Mutations in a nanobody against a thioredoxin family protein

The target is a thioredoxin family protein from Erysipelotrichaceae: MKQIHTLEEVNQLKNSTKPVVFLWSANWCPDCLYLVPFLDQIEKDNPDFDFYKLDRDELLDEAIDQEILGIPSFTVFKNSKEIGRFVSKLRKTPQEIQEFLNSVKEA

The starting nanobody, numbered sequentially along its chain: EVQLVESGGGLVQPGRSLTLSCAASGFTLSDYVNGWYRQAPGKQRELVAAILDERIYFADSVKGRFTISRDNAKNSIYLQMNSLRPEDTALYYCAAINLFANEYYWGQGTQVTVSS

Predicted complex (target, then binder):
């Protein structure tokens, strides 16, 4: 899963015609560490999406603008429009993430 | 060559203790989040414990029974497992993780079996 570091990259990727998933994380995040064994398979199982990791602390102004109120969290953009979000302080399971992505794809 | 090697697994009776060790070579463990994961038969791999500098995490199922420590001189981490239960039976993996650099190192695992 590719990591992005700048607001310019975020803004360019939001314009993509293919749905872009932003995974919001931090370097110390037990609920993010829980997901580590599953992330590669989640990405491989969802080829209709492009996935990117973001450090909430590195991109803090963007995290505030997207209202990222907890980590790990997911936001999805297509054609400069947010088309989905799975944002909370709660741990997220691979099954819940897949159900979220399915709901976005169907919308 | 980059490696993580776990040791210390075995067959033990319920209520006993084991210490797992994980030694790294080819890189410095303390530059990463270090973790212990476990996978029981038919279950998904789960996070058991993690350490970064002074920050420590334990899964609720092991809190109060397990401790984690790091020895930087030996480039090693340890999982002390006390009051072992049959539910702790799993293949235990050591990991060194940088969440943003796509640098995930995994050991091959050491089996812990808790049975009468």
């Amino acid at each position: 899963m590719k990591q992005i570091h700048t607001l310019e990259e975020v803004n360019q990727l939001k314009n993509s015609t293919k749905p872009v998933v932003f995974l919001w994380s931090a370097n110390w995040c037990p609920d993010c560490l829980y997901l580590v064994p599953f992330l590669d398979q989640i990405e491989k199982d969802n080829p209709d999406f492009d996935f990117y990791k973001l450090d909430r602390d590195e991109l803090l102004d963007e995290a505030i603008d997207q209202e990222i109120l907890g980590i790990p969290s997911f936001t999805v953009f297509k054609n400069s429009k947010e088309i989905g979000r799975f944002v909370s302080k709660l741990r997220k399971t691979p099954q819940e993430i897949q159900e979220f992505l399915n709901s976005v794809k169907e919308a | 060559e980059v490696q993580l090697v776990e040791s210390g697994g075995g067959l033990v009776q319920p209520g006993r203790s084991l210490t797992l060790s994980c030694a790294a070579s080819g890189f410095t463990l303390s530059d990463y989040v270090n973790g212990w994961y476990r996978q029981a038969p038919g279950k998904q791999r789960e996070l058991v414990a993690a350490i970064l500098d002074e920050r420590i995490y334990f899964a609720d199922s092991v809190k109060g029974r397990f401790t984690i420590s790091r020895d930087n001189a030996k480039n090693s981490i340890y999982l002390q497992m006390n009051s072992l239960r049959p539910e702790d039976t799993a293949l235990y993996y050591c990991a060194a993780i940088n969440l943003f650099a796509n640098e995930y190192y995994w050991g091959q695992g050491t089996q812990v079996t808790v049975s009468s």

All structures and binding changes here are computed predictions, not laboratory measurements.

Variant 1. The starting nanobody is our first working design. Its Y57 touches target W28 and P30 and hydrogen-bonds to R91, while its F100 meets target N27 and D55. What is the predicted effect of Y57->V with F100->Y on binding? Result: Negative. Y100 hydrogen-bonds to target E58, but V57 retains only P30. The losses at 57 may outweigh the gain, though neither mutation is isolated.

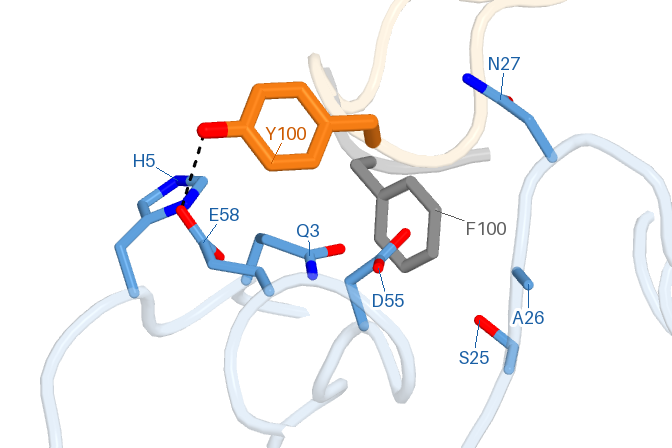
F100->Y near target N27, D55 and E58, with the old side chain gray, the new orange and target residues blue. Here and below, any dashes link polar atoms that lie close in one sampled model; the description keeps to bonds found in a majority of the models.

Variant 2. Should Y57->H, replacing the binder's partner for target W28, P30 and R91, bind worse than the working design? Result: Yes, far worse in the prediction. The nanobody cannot be placed reliably, leaving no contacts to interpret. Histidine may be too short and polar to replace tyrosine.

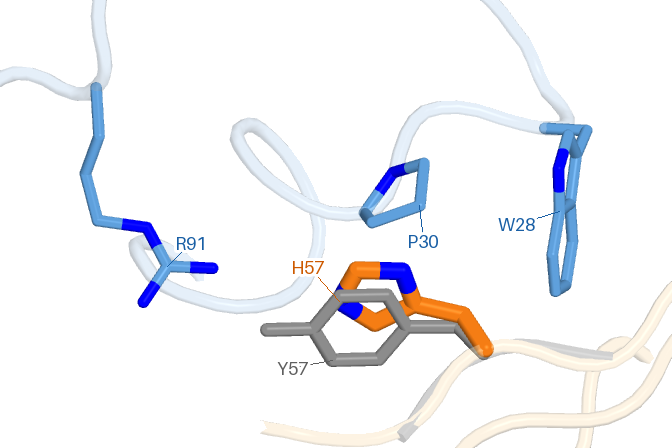
Y57->H laid onto the earlier design's pose, near target W28, P30 and R91.

Variant 3. Binder I56 grazes target W28, while neighbouring Y57 spans target W28, P30 and R91. Is predicted binding better after I56->L with Y57->L, or not? Result: Not better; it is far worse. L56 makes no lasting contact, L57 reaches only P30, and framework packing thins. Losing the tyrosine is the likely cause, though I56->L may contribute.

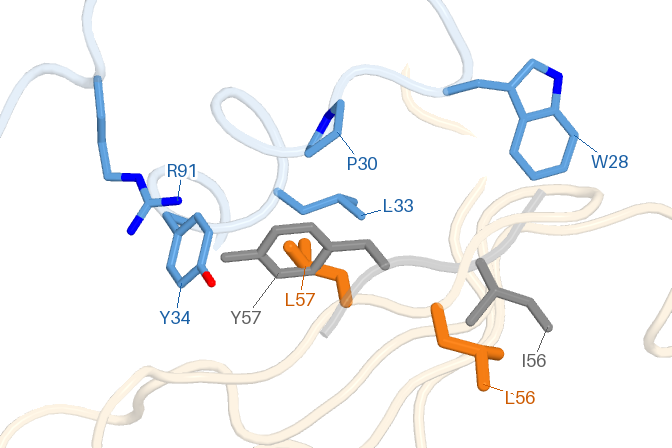
I56->L and Y57->L near target W28, P30 and R91.

Variant 4. Binder F100 rests against target N27 and D55, and binder A101 brushes target Q3. Does F100->D with A101->Y make a weaker binder? Result: No, predicted binding is about unchanged. D100 keeps N27 but sits near the like-charged D55, and Y101 finds no steady partner. The contacts do not explain why this is tolerated.

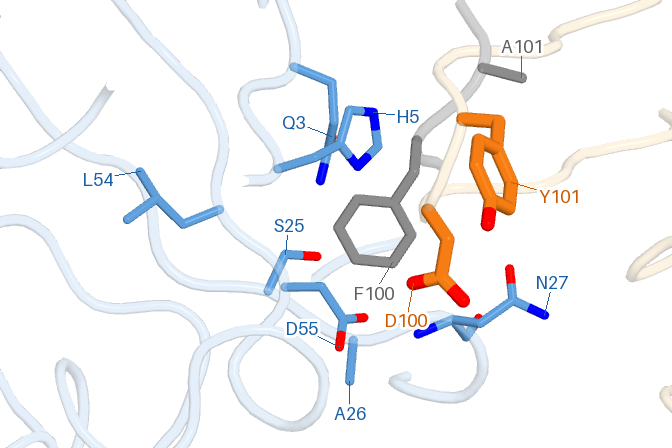
F100->D and A101->Y near target Q3, N27 and D55.

Variant 5. Binder R55 lies against target W28. What would you expect R55->K to do to binding strength, if anything? Result: Probably nothing, by the prediction. K55 still meets W28, suggesting that either long, positive side chain can cover the indole ring. The working design keeps R55.

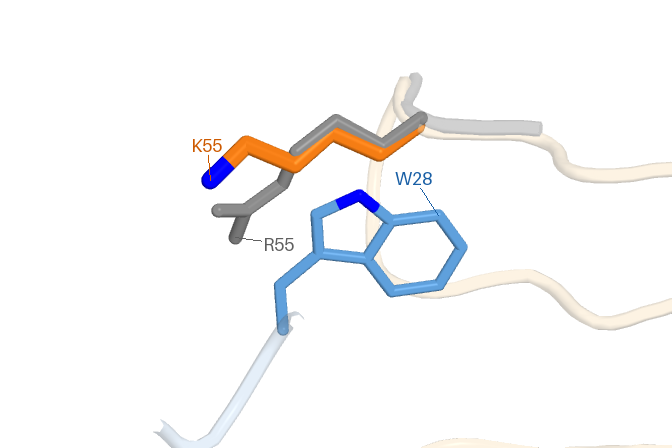
R55->K beside target W28.

Variant 6. Binder V33 nestles against target W28 and L33. How does V33->L compare with the working design in predicted affinity? Result: It falls short. The leucine keeps those partners, but binder L47 loses target P30 and binder L99 loses target N27. Extra bulk may push the surrounding surfaces apart.

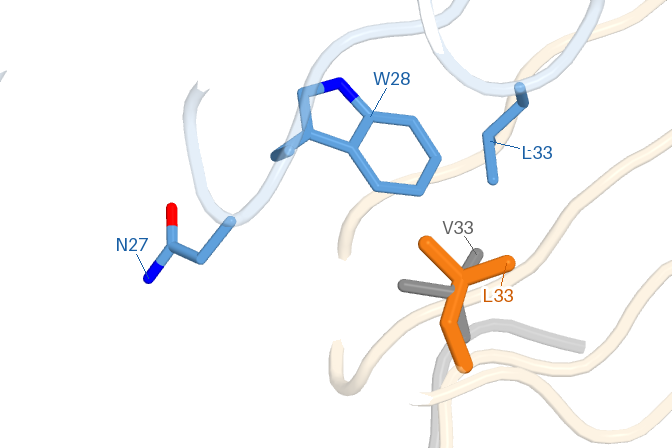
V33->L near target N27, W28 and L33.

Variant 7. Binder L99 touches target N27, while binder Y104 touches target V36 and hydrogen-bonds to K53. What is the predicted effect of L99->Y with Y104->E? Result: Neutral. E104 keeps V36 without the K53 bond, and binder N102 loses its bond to target M1. Y99 now lies against V36 and K53, perhaps compensating.

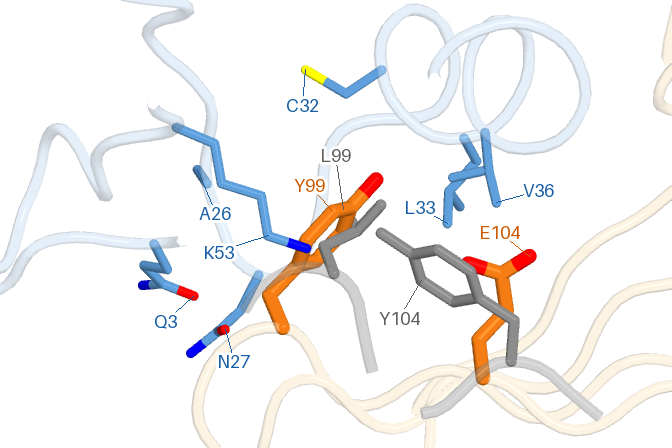
L99->Y and Y104->E near target N27, V36 and K53.

Variant 8. Binder N98 has no steady target partner, whereas binder Y57 engages W28, P30 and R91. Should Y57->H with N98->P bind worse than the working design? Result: Yes, it is predicted to bind far worse. No dependable pose emerges. Y57->H behaves this way alone, so we cannot judge the proline.

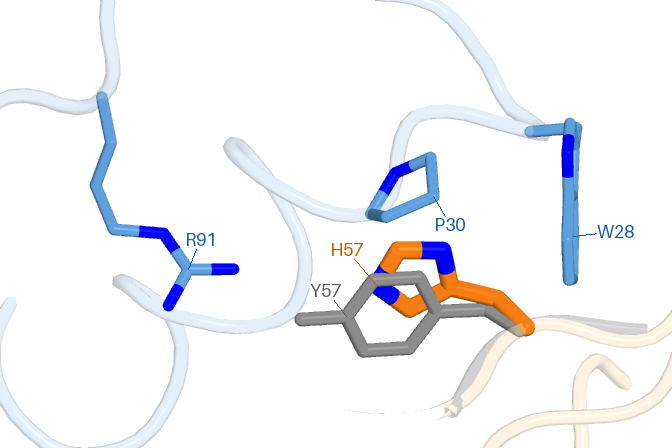
Y57->H, with this variant overlaid on the earlier pose, beside target W28, P30 and R91.

Variant 9. Binder V33 touches target W28 and L33, and binder R55 also meets W28. Is predicted binding better after V33->S with R55->E? Result: No, it is worse. S33 hydrogen-bonds to the backbone of target N27, but both mutated positions and binder A50 lose W28. Uncovering that ring plausibly costs more than the new bond returns.

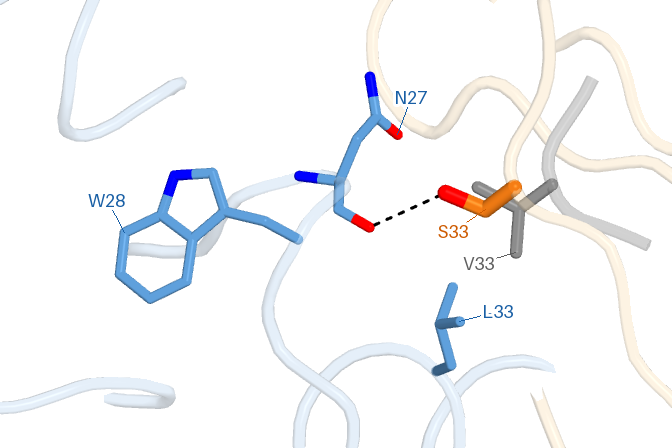
V33->S near target N27, W28 and L33.

Variant 10. Recall that binder Y57 covers target W28 and P30 and hydrogen-bonds to R91. Does Y57->R make a weaker binder? Result: Yes, a far weaker one, as modelled. R57 retains W28 and P30 but puts a positive charge near R91. Trading a hydrogen bond for repulsion probably explains the drop.

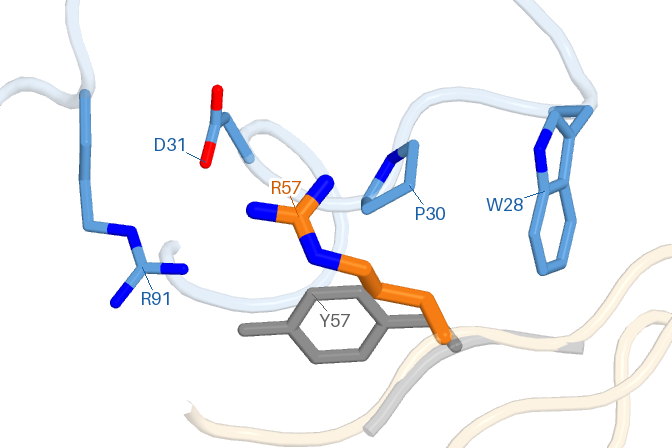
Y57->R near target W28, P30 and R91.

Variant 11. Binder N98, in CDR3, makes no lasting target contact. What would you expect N98->Y to do to binding? Result: Probably weaken it. The predicted pose changes, with the Y98 backbone hydrogen-bonding to target R91. Perhaps asparagine helps shape the loop, so that it matters without touching the target.

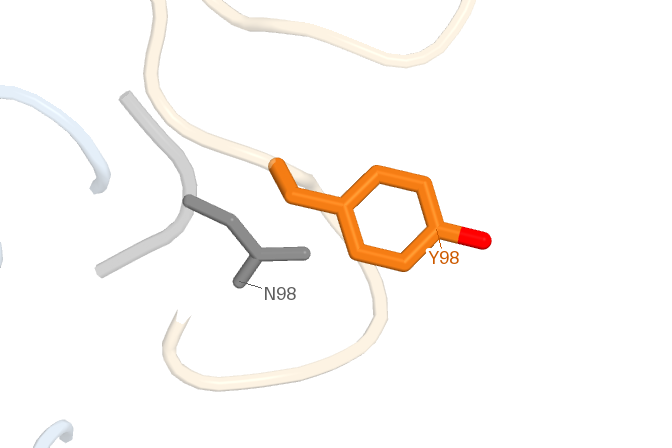
N98->Y, with the old binder laid onto the new pose and no target residue near enough to draw.

Variant 12. The working design is still the starting sequence. Its L29 has no steady target contact, and its L52 touches target W28. How does L29->V with L52->E compare in predicted affinity? Result: It outperforms the working design, and both mutations are carried forward. E52 keeps W28 and adds a hydrogen bond to target N27, while binder F100 gains target E58. V29 remains without a partner, so E52 seems the likelier contributor, but neither mutation is tested alone.

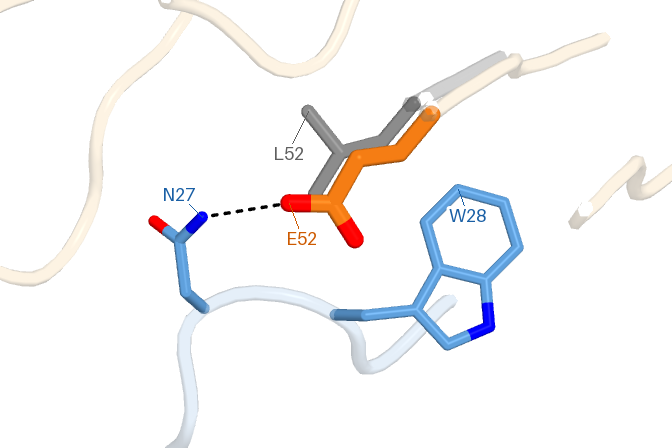
L52->E near target N27 and W28.

Variant 13. Binder F100 now rests against target H5, D55 and E58. What is the predicted effect of F100->R? Result: Positive, and R100 joins the working design. It forms a salt bridge with D55, touches E58 and hydrogen-bonds through its backbone to target N27. A positive charge appears to suit this acidic patch, even though binder E52 loses its N27 bond and binder W106 leaves target P37.

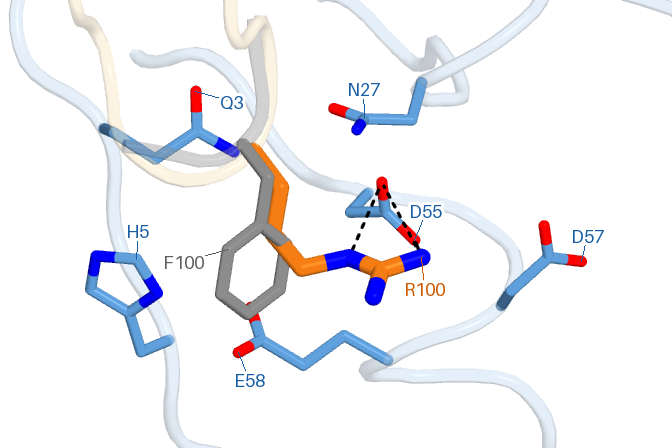
F100->R near target N27, D55 and E58.

Variant 14. Binder Y57 engages target W28, P30 and R91, and binder Y104 engages target V36 and K53. As we decide what to keep, should Y57->V with Y104->L bind worse? Result: Yes, it is predicted to be worse than the working design. Both replacements keep their nonpolar contacts, but the hydrogen bonds to R91 and K53 disappear, along with some framework packing. Earlier variants make position 57 the stronger suspect.

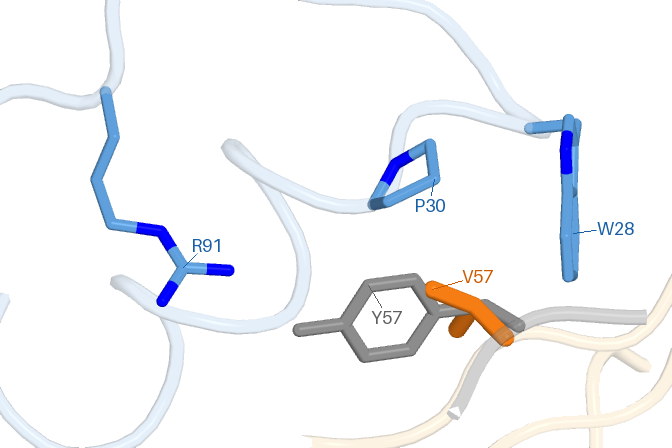
Y57->V near target W28, P30 and R91.

Variant 15. Binder N102 touches target Q3 and hydrogen-bonds to K53 and the M1 backbone. Is predicted binding better after N102->W, or not? Result: Not better; it is far worse. W102 keeps the M1 bond and lies against target M1, L39 and K53, but the K53 bond goes, and binder R100 loses target N27 and E58. The large ring may displace the loop.

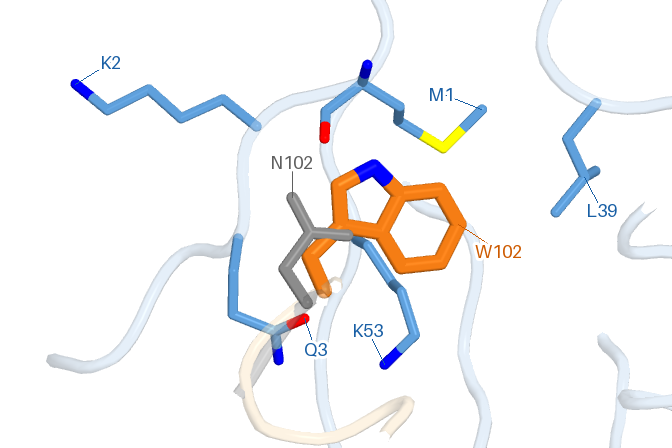
N102->W near target M1, L39 and K53.

Variant 16. Take binder N102 again, with its hydrogen bonds to target M1 and K53. Does N102->L make a weaker binder? Result: Yes, weaker in the prediction. L102 touches target K2, Q3 and K53 but makes neither bond, and new bonds elsewhere apparently do not compensate. Leucine is close to asparagine in size, which suggests that polarity matters here.

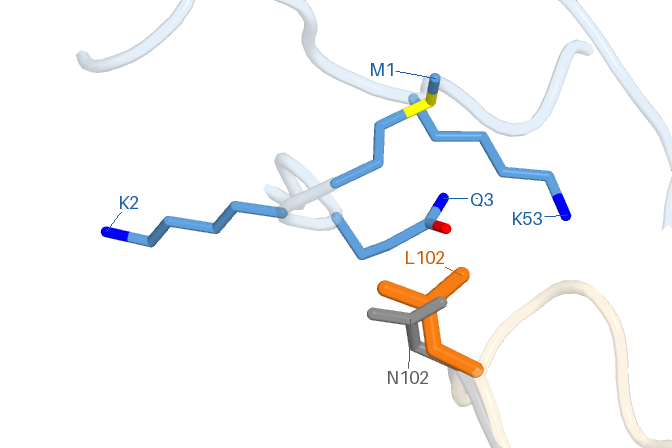
N102->L near target M1, K2, Q3 and K53.

Variant 17. Binder Y104 touches target V36 and hydrogen-bonds to K53. What, if anything, would you expect Y104->V to do to binding? Result: Probably nothing; the prediction is about level, and Y104 stays. V104 retains V36 without the bond, so that bond looks dispensable. This also supports attributing the decline in variant 14 to Y57->V.

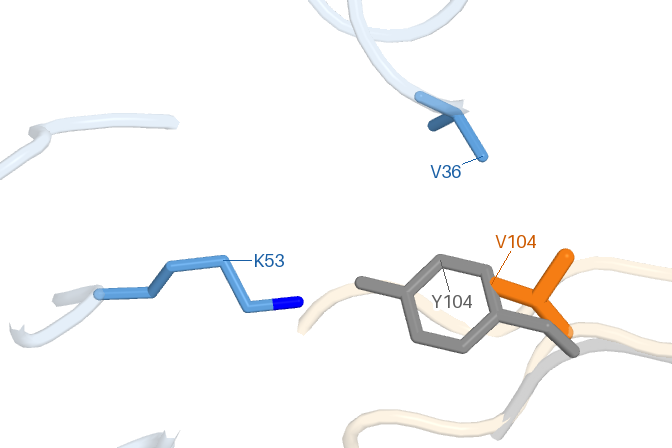
Y104->V near target V36 and K53.

Variant 18. Binder R55 lies on target W28, and binder R100 forms a salt bridge with target D55. How does R55->W with R100->K compare in predicted affinity? Result: It falls far short of the working design. K100 keeps its neighbours but lacks the salt bridge. Binder W55 meets target W28 and P30, while binder A50 and Y57 lose W28 and binder L47 loses P30. Crowding, the missing bridge or both could be responsible.

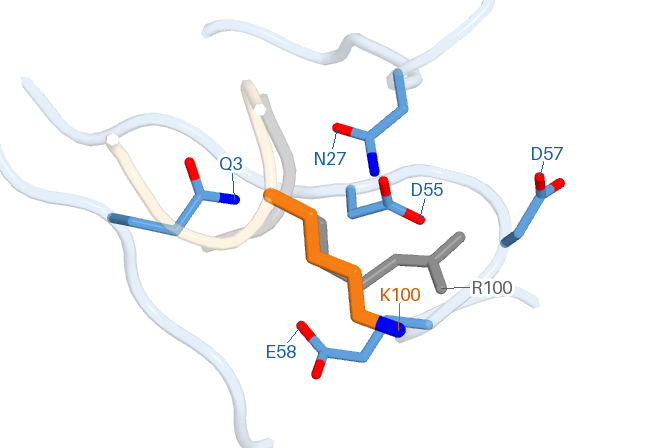
R100->K near target N27, D55 and E58.

Variant 19. Binder E52 rests against target W28. What is the predicted effect of E52->R on binding? Result: Negative. R52 still touches W28, but binder L47 loses target P30, and binder L99 loses its backbone hydrogen bond to target N27. The longer, oppositely charged side chain may unsettle the nearby fit.

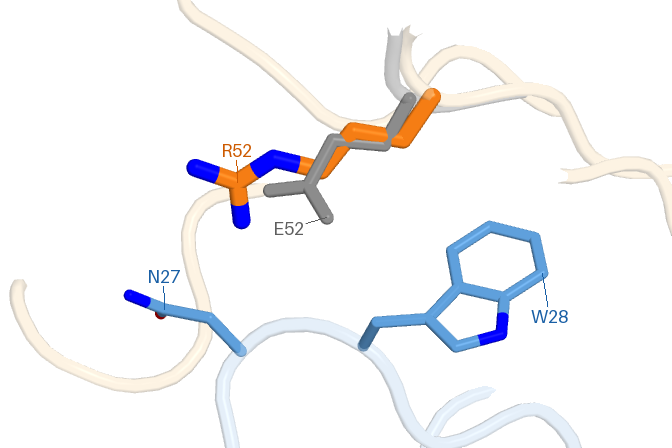
E52->R near target N27 and W28.

The best design overall carries L29->V, L52->E and F100->R, and is predicted to bind far better than the start, with a confidently modelled interface: EVQLVESGGGLVQPGRSLTLSCAASGFTVSDYVNGWYRQAPGKQRELVAAIEDERIYFADSVKGRFTISRDNAKNSIYLQMNSLRPEDTALYYCAAINLRANEYYWGQGTQVTVSS

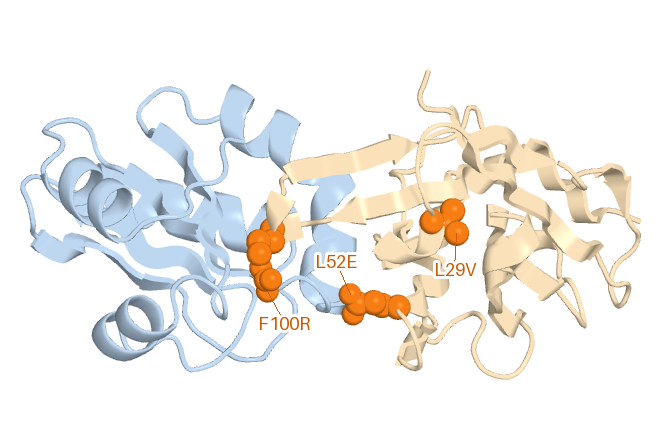
The final complex, with the target pale blue, the binder pale orange and side chains that differ from the start as orange spheres.

So what does this target want? The predictions favor close cover of its nonpolar patch at W28, P30 and L33, supplied by binder V33, Y37, L47, A50 and Y57. Tyrosine at binder position 57 appears especially important, offering a ring for packing and a hydroxyl for target R91. Around target W28, they favor binder valine at 33, arginine or lysine at 55, and glutamate over arginine at 52.

In the binder's CDR3, they favor arginine at 100 facing target D55 and E58, and a small, polar asparagine at 102 for target M1 and K53. Position 104 is more forgiving, with valine enough to meet target V36. They disfavor replacing Y57, particularly with histidine or with a positive charge beside target R91, adding bulk at binder 33 or 98, and putting a hydrophobic side chain at 102.